Side-Chain Replacements in an Antibody Fv Designed Against a Methyltransferase

The target was a class I SAM-dependent methyltransferase from Bacillota, or possibly one domain of it: MNEIFRQIPLYRFIMFCNETTMDKVVLDCGAGGNCPPLSLFSEYGYKTHGIEFDINQLKEANMYADEKNQDLNIEHGDMRYLKFEDETFSFVYSYNSVFHMRKEDVLKSINEMKRVLKPRGLILKIWKYCIKKLGY

The starting Fv, with each chain numbered sequentially, was: VH: EVQLVESGGGVVQPGRSLRLSCAASGFTLGDSNTHWVRQAPGRGLEWVAVIQAGSNKKHYVDSVKGRFTISRDNSKNTLYLQMNSLRAEDTAVYFCASDQGEEYPFINYWGQGTLVTVSS VL: DIQMTQSPSSLSASVGDRVTITCRASQSTSATLNWYQQKPGKAPNLLIFANNQLHSGVPSRFSGSGSGTEFTLTISSLQPEDFAAYYCLQELIKPHTFGQGTRLEIK

In silico complex, binder last:
């Protein structure tokens, strides 16, 4: 079964975010790659934060941001241990960032994303699970 | 085996400069957050500075801002601390530390330290 | 900045004792509290990360607990090699900050 309800386009998400009265502070969990979505949020005036576990994808995102003269605030990090206070972000998203995570690690990451999200904040999760064979 | 080895400590007069080095082996230094942490004789640990993984973003404790510079040479796999305008209160053992181990980005590897003594 | 206050500053105990060391933060450190052991003349060693996660290779007699602003390191049955200094560290906010340390001495 496709998880269609979890594949909301990112620019549609930012439009929903723009309609709120919340502070423009956003976290991208899995923010790496050569075209980081946080660049779009930055263009809309958001204070951006990102975490990326894969160091090569982190370097790509930072190169992209440097070329655009943007400070996206993307750091090396682990979604299971977000180094942010509770209720810090108005908006949190993760888009195709958990392809090879175990179920328990996915749950831990979801709980961390919810923890750092402000009350009435918006969250977008679009994941394709790659379920590892546990203990087989 | 992950290893961090500091060097460049010594005795210097106040107002002088000193450069510390930390050679890393068993991992790529630029792929981890790497830190300087100091410990004055008979006292506790004090975090000094970090240079972040995958970038050149740097942060410092207030007491060293404008005097100390952290840097990294990826071709030599070496971390540096340039210490200018040294003061007596900078006297400490200086440790190089890393959150190496891509599994958990928390500080978990340490060098053995190098002693810096600032005295007249 | 987050201030970290450890108690007690020093502690005398015997082999086999249960020891508890407390770290208090001036504001929430979330899940970023680490515990380190340091023997004289040596570098610190990681014991506990993320409040309560045991670092690989650390004996199970060590445990961490707590959340928010109050954290505890427990040694369930003290061994001769456990006599050392202990430090907590928060990694939430830069500058990162250590507690002032707890010296655990043999009675």
């Amino acid at each position: 079964m496709n998880e269609i309800f979890r594949q909301i386009p990112l620019y549609r998400f930012i439009m929903f975010c723009n309609e709120t009265t919340m502070d423009k502070v956003v976290l991208d969990c899995g923010a790496g790659g050569n075209c980081p979505p946080l660049s779009l949020f930055s263009e809309y005036g958001y204070k951006t934060h990102g975490i990326e576990f894969d160091i090569n994808q982190l370097k790509e995102a930072n190169m992209y941001a440097d070329e655009k003269n943007q400070d996206l605030n993307i750091e090396h990090g682990d979604m299971r241990y977000l180094k942010f206070e509770d209720e810090t972000f108005s908006f949190v998203y993760s888009y195709n960032s958990v392809f090879h995570m175990r179920k328990e690690d996915v749950l831990k990451s979801i709980n961390e994303m919810k923890r750092v999200l402000k009350p009435r904040g918006l969250i977008l999760k679009i994941w394709k699970y790659c379920i590892k064979k546990l203990g087989y | 085996e992950v290893q961090l080895v500091e060097s460049g400590g010594g005795v210097v007069q106040p107002g002088r400069s000193l450069r510390l080095s930390c050679a890393a082996s068993g991992f790529t230094l630029g792929d981890s957050n790497t830190h300087w942490v100091r410990q004055a004789p008979g006292r506790g640990l004090e975090w000094v500075a970090v240079i972040q993984a995958g970038s050149n973003k740097k942060h410092y404790v207030d007491s060293v801002k404008g005097r100390f510079t952290i840097s990294r040479d990826n071709s030599k796999n070496t971390l540096y601390l340039q210490m200018n305008s040294l003061r007596a209160e900078d006297t400490a053992v200086y440790f190089c530390a890393s959150d190496q181990g891509e599994e958990y980005p928390f500080i978990n590897y340490w060098g053995q330290g190098t002693l810096v003594t600032v005295s007249s | 900045d987050i201030q970290m206050t450890q108690s007690p500053s020093s502690l005398s105990a015997s082999v086999g004792d249960r020891v508890t060391i407390t770290c208090r933060a001036s504001q929430s450190t979330s899940a970023t509290l680490n515990w380190y052991q340091q023997k004289p003349g040596k570098a610190p060693n990681l014991l506990i990360f993320a409040n309560n996660q045991l670092h690989s290779g650390v004996p199970s007699r060590f445990s961490g607990s707590g959340s928010g602003t109050e954290f505890t390191l427990t040694i369930s049955s003290l061994q001769p090699e456990d006599f050392a200094a202990y430090y907590c560290l928060q990694e939430l906010i830069k500058p990162h900050t250590f507690g002032q340390g707890t010296r655990l001495e043999i009675k």

All structures and outcomes here came from structure prediction, and none was measured in a laboratory.

The first candidate changed D to E at position H:31 and G to P at position H:54 (H: and L: mark the antibody's heavy and light chains; target residues have no prefix). By the score it was far inferior to its parent, the starting design. H:D31, in CDR-H1, had rested against I55 and formed a salt bridge with K59, while the backbone of H:G54, in CDR-H2, had hydrogen-bonded to N62. All three partners lay in a target helix. Glutamate keeps the charge but lengthens the reach, and proline restricts the backbone and removes its amide hydrogen. Either could have disturbed the fit, but the candidate had no reliable binding geometry to examine.

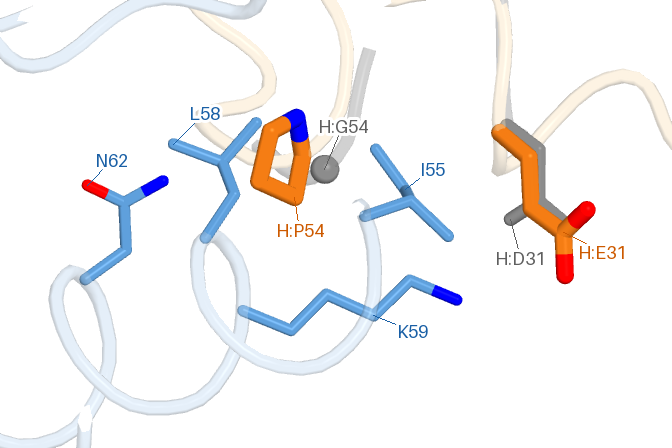
D to E at H:31 and G to P at H:54, overlaid on the parent's pose near I55, L58, K59 and N62, with old side chains gray, new ones orange and target residues blue. Only one of the repeated predictions is pictured each time, with dashes for its possible hydrogen bonds; only those that persist from model to model count as bonds in the text.

The second candidate combined S to N at position H:55 with K to H at position L:94. It proved far inferior by the score. H:S55 had only grazed N62, and L:K94, in CDR-L3, had only grazed E75. Such light contacts did not explain the loss of a dependable pose, although a shortage of room or the loss of positive charge near E75 may have contributed.

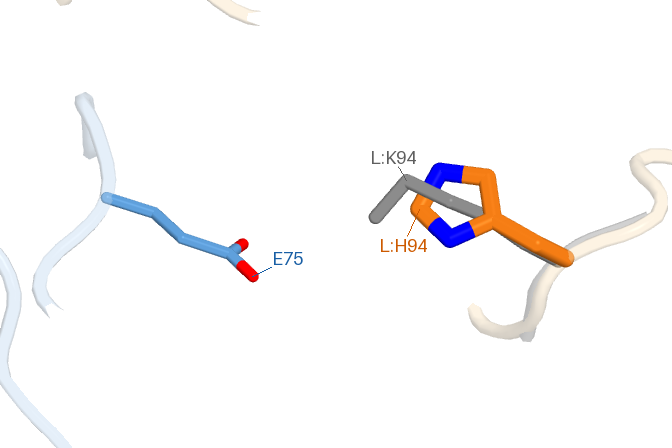
K to H at L:94, overlaid on the parent's pose beside E75.

Replacing A with L at position H:53 and F with H at position H:106 left the score about level. H:A53 had packed against H76, and the longer leucine also reached the nonpolar I55 and L58. In CDR-H3, H:F106 had lain against Y81 and K83, whereas the more polar histidine only brushed K83. Backbone hydrogen bonds from H:G54 to N62 and from H:E103 to R80 also disappeared. Gains and losses may have cancelled, and the parent was retained.

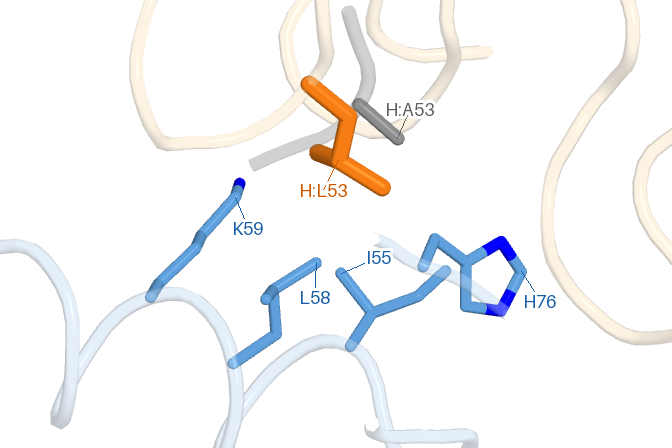
A to L at H:53, shown with I55, L58, K59 and H76.

The next candidate carried S to H at position H:55 and F to Y at position H:106. The score placed it far below the parent. Histidine put a ring where a small serine had skirted N62, and tyrosine added a hydroxyl to the ring that had packed on Y81 and K83. Crowding was plausible at either site, but the model could not place the antibody with confidence.

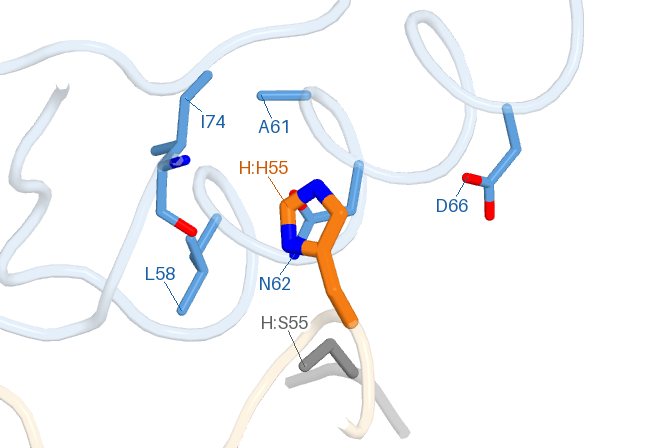
S to H at H:55, overlaid on the parent's pose among L58, A61, N62, D66 and I74.

Two light-chain replacements followed, S to D at position L:28 and E to Q at position L:91. This pair was far inferior by the score. L:S28, in CDR-L1, had made no stable contact, but L:E91, in CDR-L3, had formed a salt bridge with K83. Glutamine has nearly the shape of glutamate without its charge, so losing that ion pair was a reasonable suspect. The new aspartate might also have been repelled by the nearby E85. No trustworthy pose emerged to distinguish these explanations.

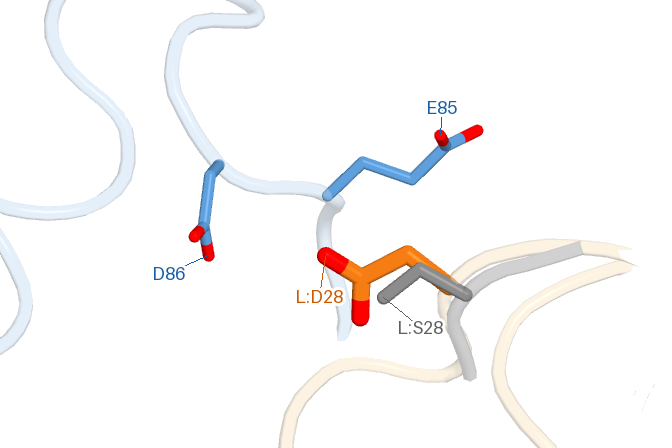
S to D at L:28, overlaid on the parent's pose near E85 and D86.

With A to G at position H:53 and S to L at position H:55, the candidate was again far inferior by the score, and its placement was uncertain. Glycine removed the methyl group that had touched H76, while leucine added bulk beside N62. Three larger residues at H:55 had now accompanied steep declines, which suggested a need for a small side chain, although each had come with a second replacement.

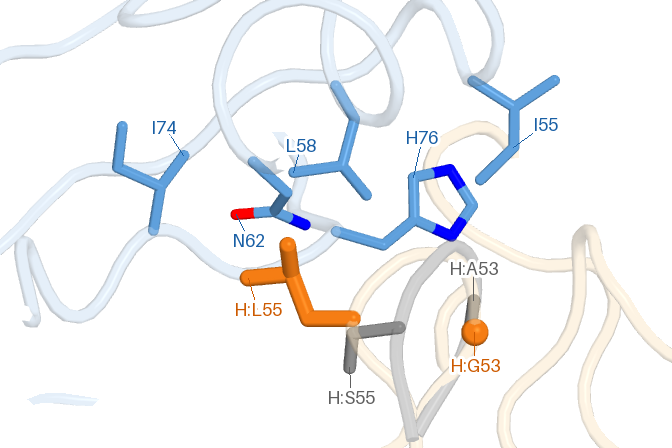
S to L at H:55 and A to G at H:53, overlaid on the parent's pose with I55, L58, N62, I74 and H76.

Another candidate changed D to R at position H:31 and F to D at position H:106. The result was far inferior by the score. Arginine brought a positive charge to the site that had paired with the positive K59, and aspartate removed the aromatic surface that had covered Y81 and K83. Both were chemically poor matches, though without a credible pose neither could be singled out.

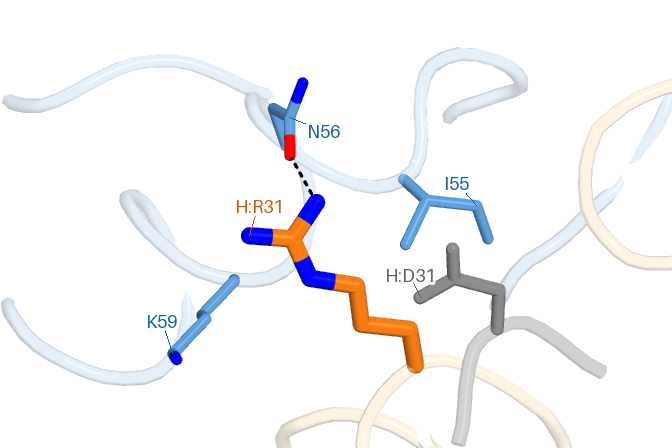
D to R at H:31, shown with I55, N56 and K59.

A to K at position L:50 was then paired with E to N at position L:91. By the score, the parent was far superior. The small L:A50, in CDR-L2, had sat against Y81, where a long, charged lysine may not have fitted. Asparagine, like glutamine before it, could not form a salt bridge with K83. Both neutral replacements at L:91 had thus accompanied an unresolved pose, consistent with a need for the acid but short of proving it.

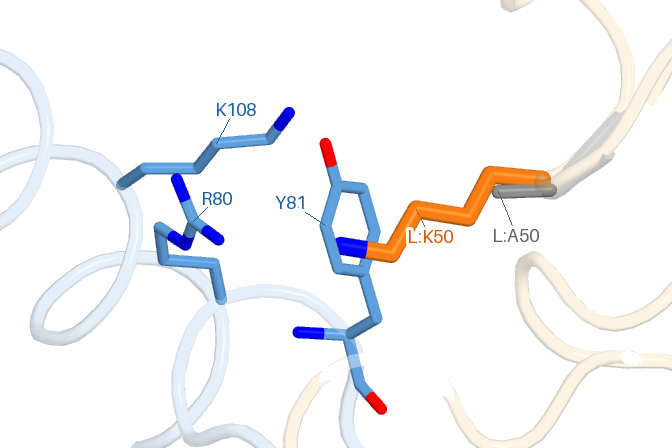
A to K at L:50, overlaid on the parent's pose near R80, Y81 and K108.

The ninth candidate changed Y to P at position H:104 and Q to N at position L:53. It was far superior by the score and became the parent. H:Y104 had packed against Y81, and proline kept that contact while also touching D78 in the same target loop. At L:53, glutamine had brushed Y81 and K108, and the shorter asparagine brushed only Y81. Elsewhere L:I93 gained packing on E85, but H:E103 lost its backbone hydrogen bond to R80, H:P105 its packing on D78, and L:T32 its packing on K83. The contacts alone did not account for so large a gain. Proline next to H:P105 may have stiffened CDR-H3 in a suitable shape, but the two replacements were never tested separately.

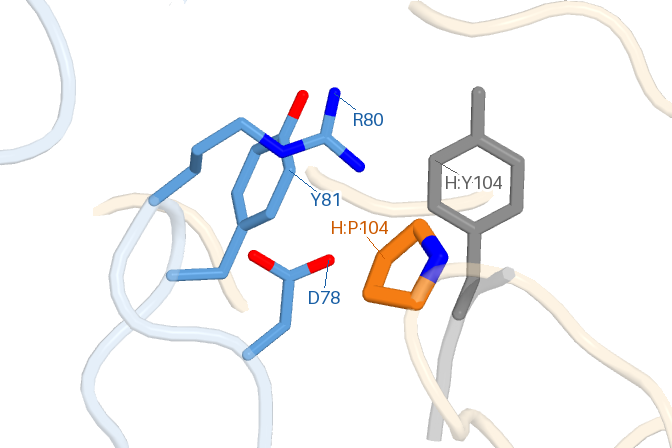
Y to P at H:104, shown with D78, R80 and Y81.

On this parent, D to Y at position H:31 and L to E at position L:92 gave a candidate far inferior by the score. Tyrosine gave up the charge that had paired with K59. L:L92 had packed along K83, F84 and E85, and glutamate exchanged its nonpolar surface for a negative charge near the acidic E85. These were plausible liabilities, but the predicted pose was too uncertain to confirm them.

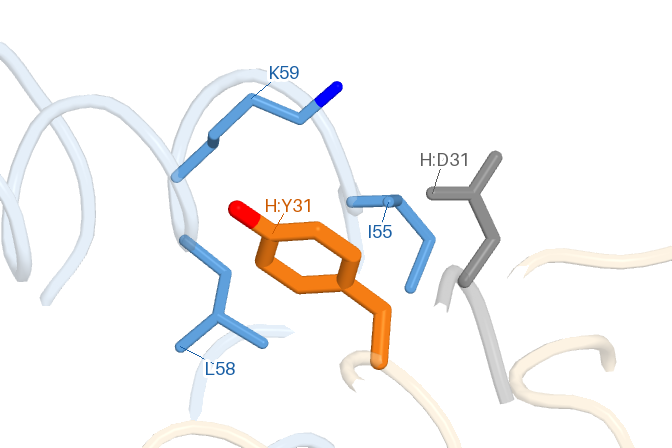
D to Y at H:31, shown with I55, L58 and K59.

The following candidate carried G to V at position H:54 and E to N at position H:102. It was superior by the score, and both replacements were carried forward. Glycine had offered N62 a backbone hydrogen bond, whereas valine packed against L58, K59 and N62, although neighboring H:A53 loosened its contact with H76. H:E102 had scarcely reached F53, and asparagine made no steady contact. Covering the helix with a compact nonpolar side chain was the more visible explanation, though removing a charge at H:102 could also have helped. The earlier result with proline evidently had not meant that H:54 required glycine.

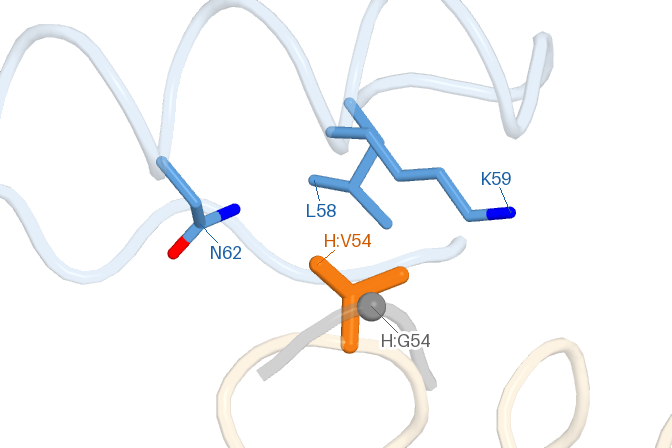
G to V at H:54, shown with L58, K59 and N62.

Next came A to G at position H:53 and N to H at position L:53. The score was essentially unchanged, so the parent stayed. Alanine had lightly touched L58 and H76, and glycine merely grazed E75, to which H:S55 gained a hydrogen bond. At L:53, histidine went beyond asparagine's faint contact, packing on Y81 and hydrogen-bonding to both Y81 and K108. Additional hydrogen bonds therefore did not guarantee a better design. The tolerance of glycine here also cast more suspicion on leucine at H:55 in the sixth candidate, although the parents differed.

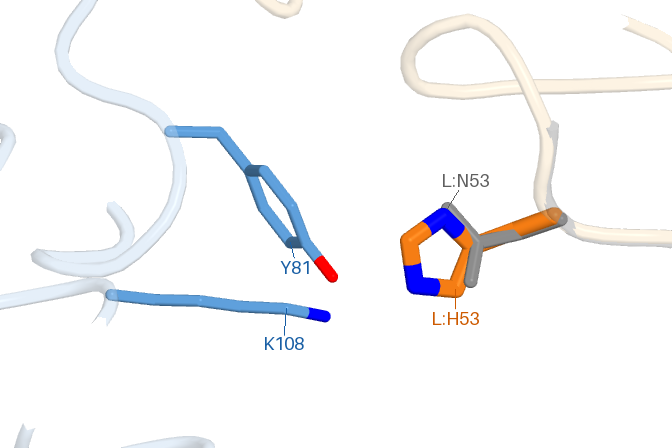
N to H at L:53, shown with Y81 and K108.

Changing D to H at position H:31 and P to N at position H:105 made the design inferior by the score. Histidine still packed on I55 and contacted K59, but a hydrogen bond took the place of the salt bridge. H:P105 had packed on H76 and G77. Asparagine kept the G77 contact and the backbone hydrogen bond to K83, and it hydrogen-bonded to the backbone of H76 instead of packing there. L:S30 also lost its packing on R115. Weaker charge pairing, a more flexible CDR-H3, or both may have been responsible.

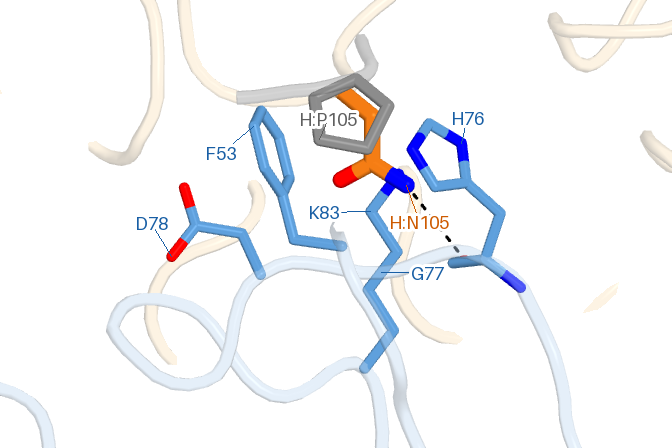
P to N at H:105, shown with F53, H76, G77, D78 and K83.

A further candidate introduced D to F at position H:31 and L to F at position L:92. It too was inferior by the score. H:F31 packed on I55 and K59 without a salt bridge, and L:F92 touched the same K83, F84 and E85 as leucine had. H:N102 gained contacts with F53 and I55, and L:E91 a backbone hydrogen bond to K83. However, H:V54 lost its packing on K59, H:K57 its salt bridge with D71, and L:Q27 its hydrogen bond to E85. The larger rings may have shifted the interface at the expense of its charge pairs.

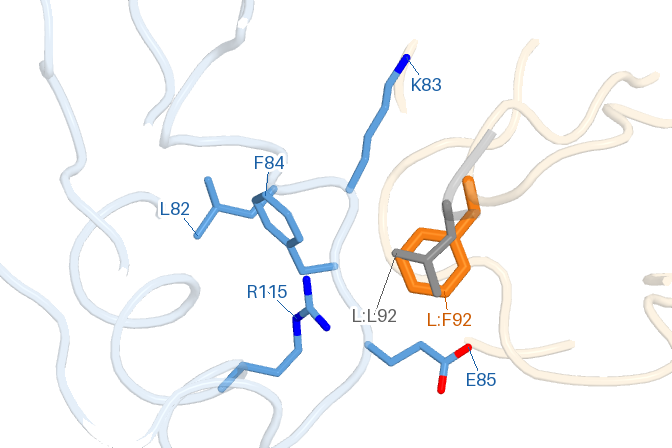
L to F at L:92, shown with L82, K83, F84, E85 and R115.

The best design was therefore the eleventh candidate, far superior to the start by the score and with a confidently predicted interface. It carried Y to P at H:104, Q to N at L:53, G to V at H:54 and E to N at H:102.

Its sequence was: VH: EVQLVESGGGVVQPGRSLRLSCAASGFTLGDSNTHWVRQAPGRGLEWVAVIQAVSNKKHYVDSVKGRFTISRDNSKNTLYLQMNSLRAEDTAVYFCASDQGNEPPFINYWGQGTLVTVSS VL: DIQMTQSPSSLSASVGDRVTITCRASQSTSATLNWYQQKPGKAPNLLIFANNNLHSGVPSRFSGSGSGTEFTLTISSLQPEDFAAYYCLQELIKPHTFGQGTRLEIK

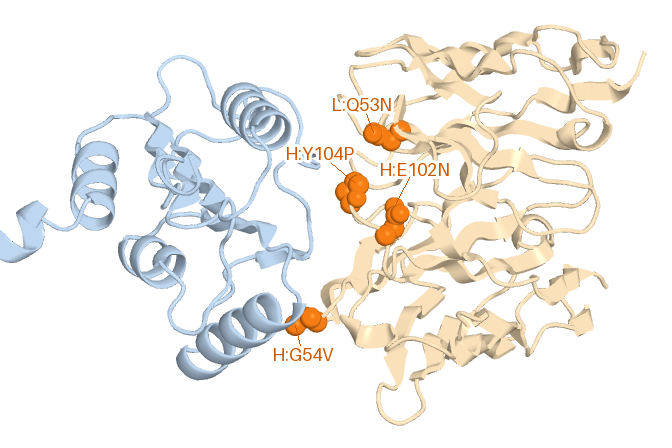
The final complex, with the target pale blue, the binder pale orange and side chains that differ from the start as orange spheres.

Because every candidate held two replacements, preferences at single positions remained inferences. Against the target helix, the predictions favored aspartate at H:31, paired with K59, and a compact nonpolar valine at H:54, covering L58, K59 and N62. H:K57 supplied a positive charge to D71 and a hydrogen bond to N73. Along the stretch from H76 to E85, they favored prolines at H:104 and H:105, phenylalanine at H:106 and a small alanine at L:50 around Y81, an acid at L:91 for K83, and leucine at L:92. Small polar L:S30 hydrogen-bonded to E112 and R115, while H:53 and L:53 appeared more tolerant of change.

The predictions argued against replacing H:D31, since all five alternatives appeared in inferior candidates, and against enlarging H:S55, neutralizing L:E91, placing proline at H:54, or putting an acid at H:106 or L:92. Overall, they favored preserved salt bridges and compact packing over added bulk or extra hydrogen bonds.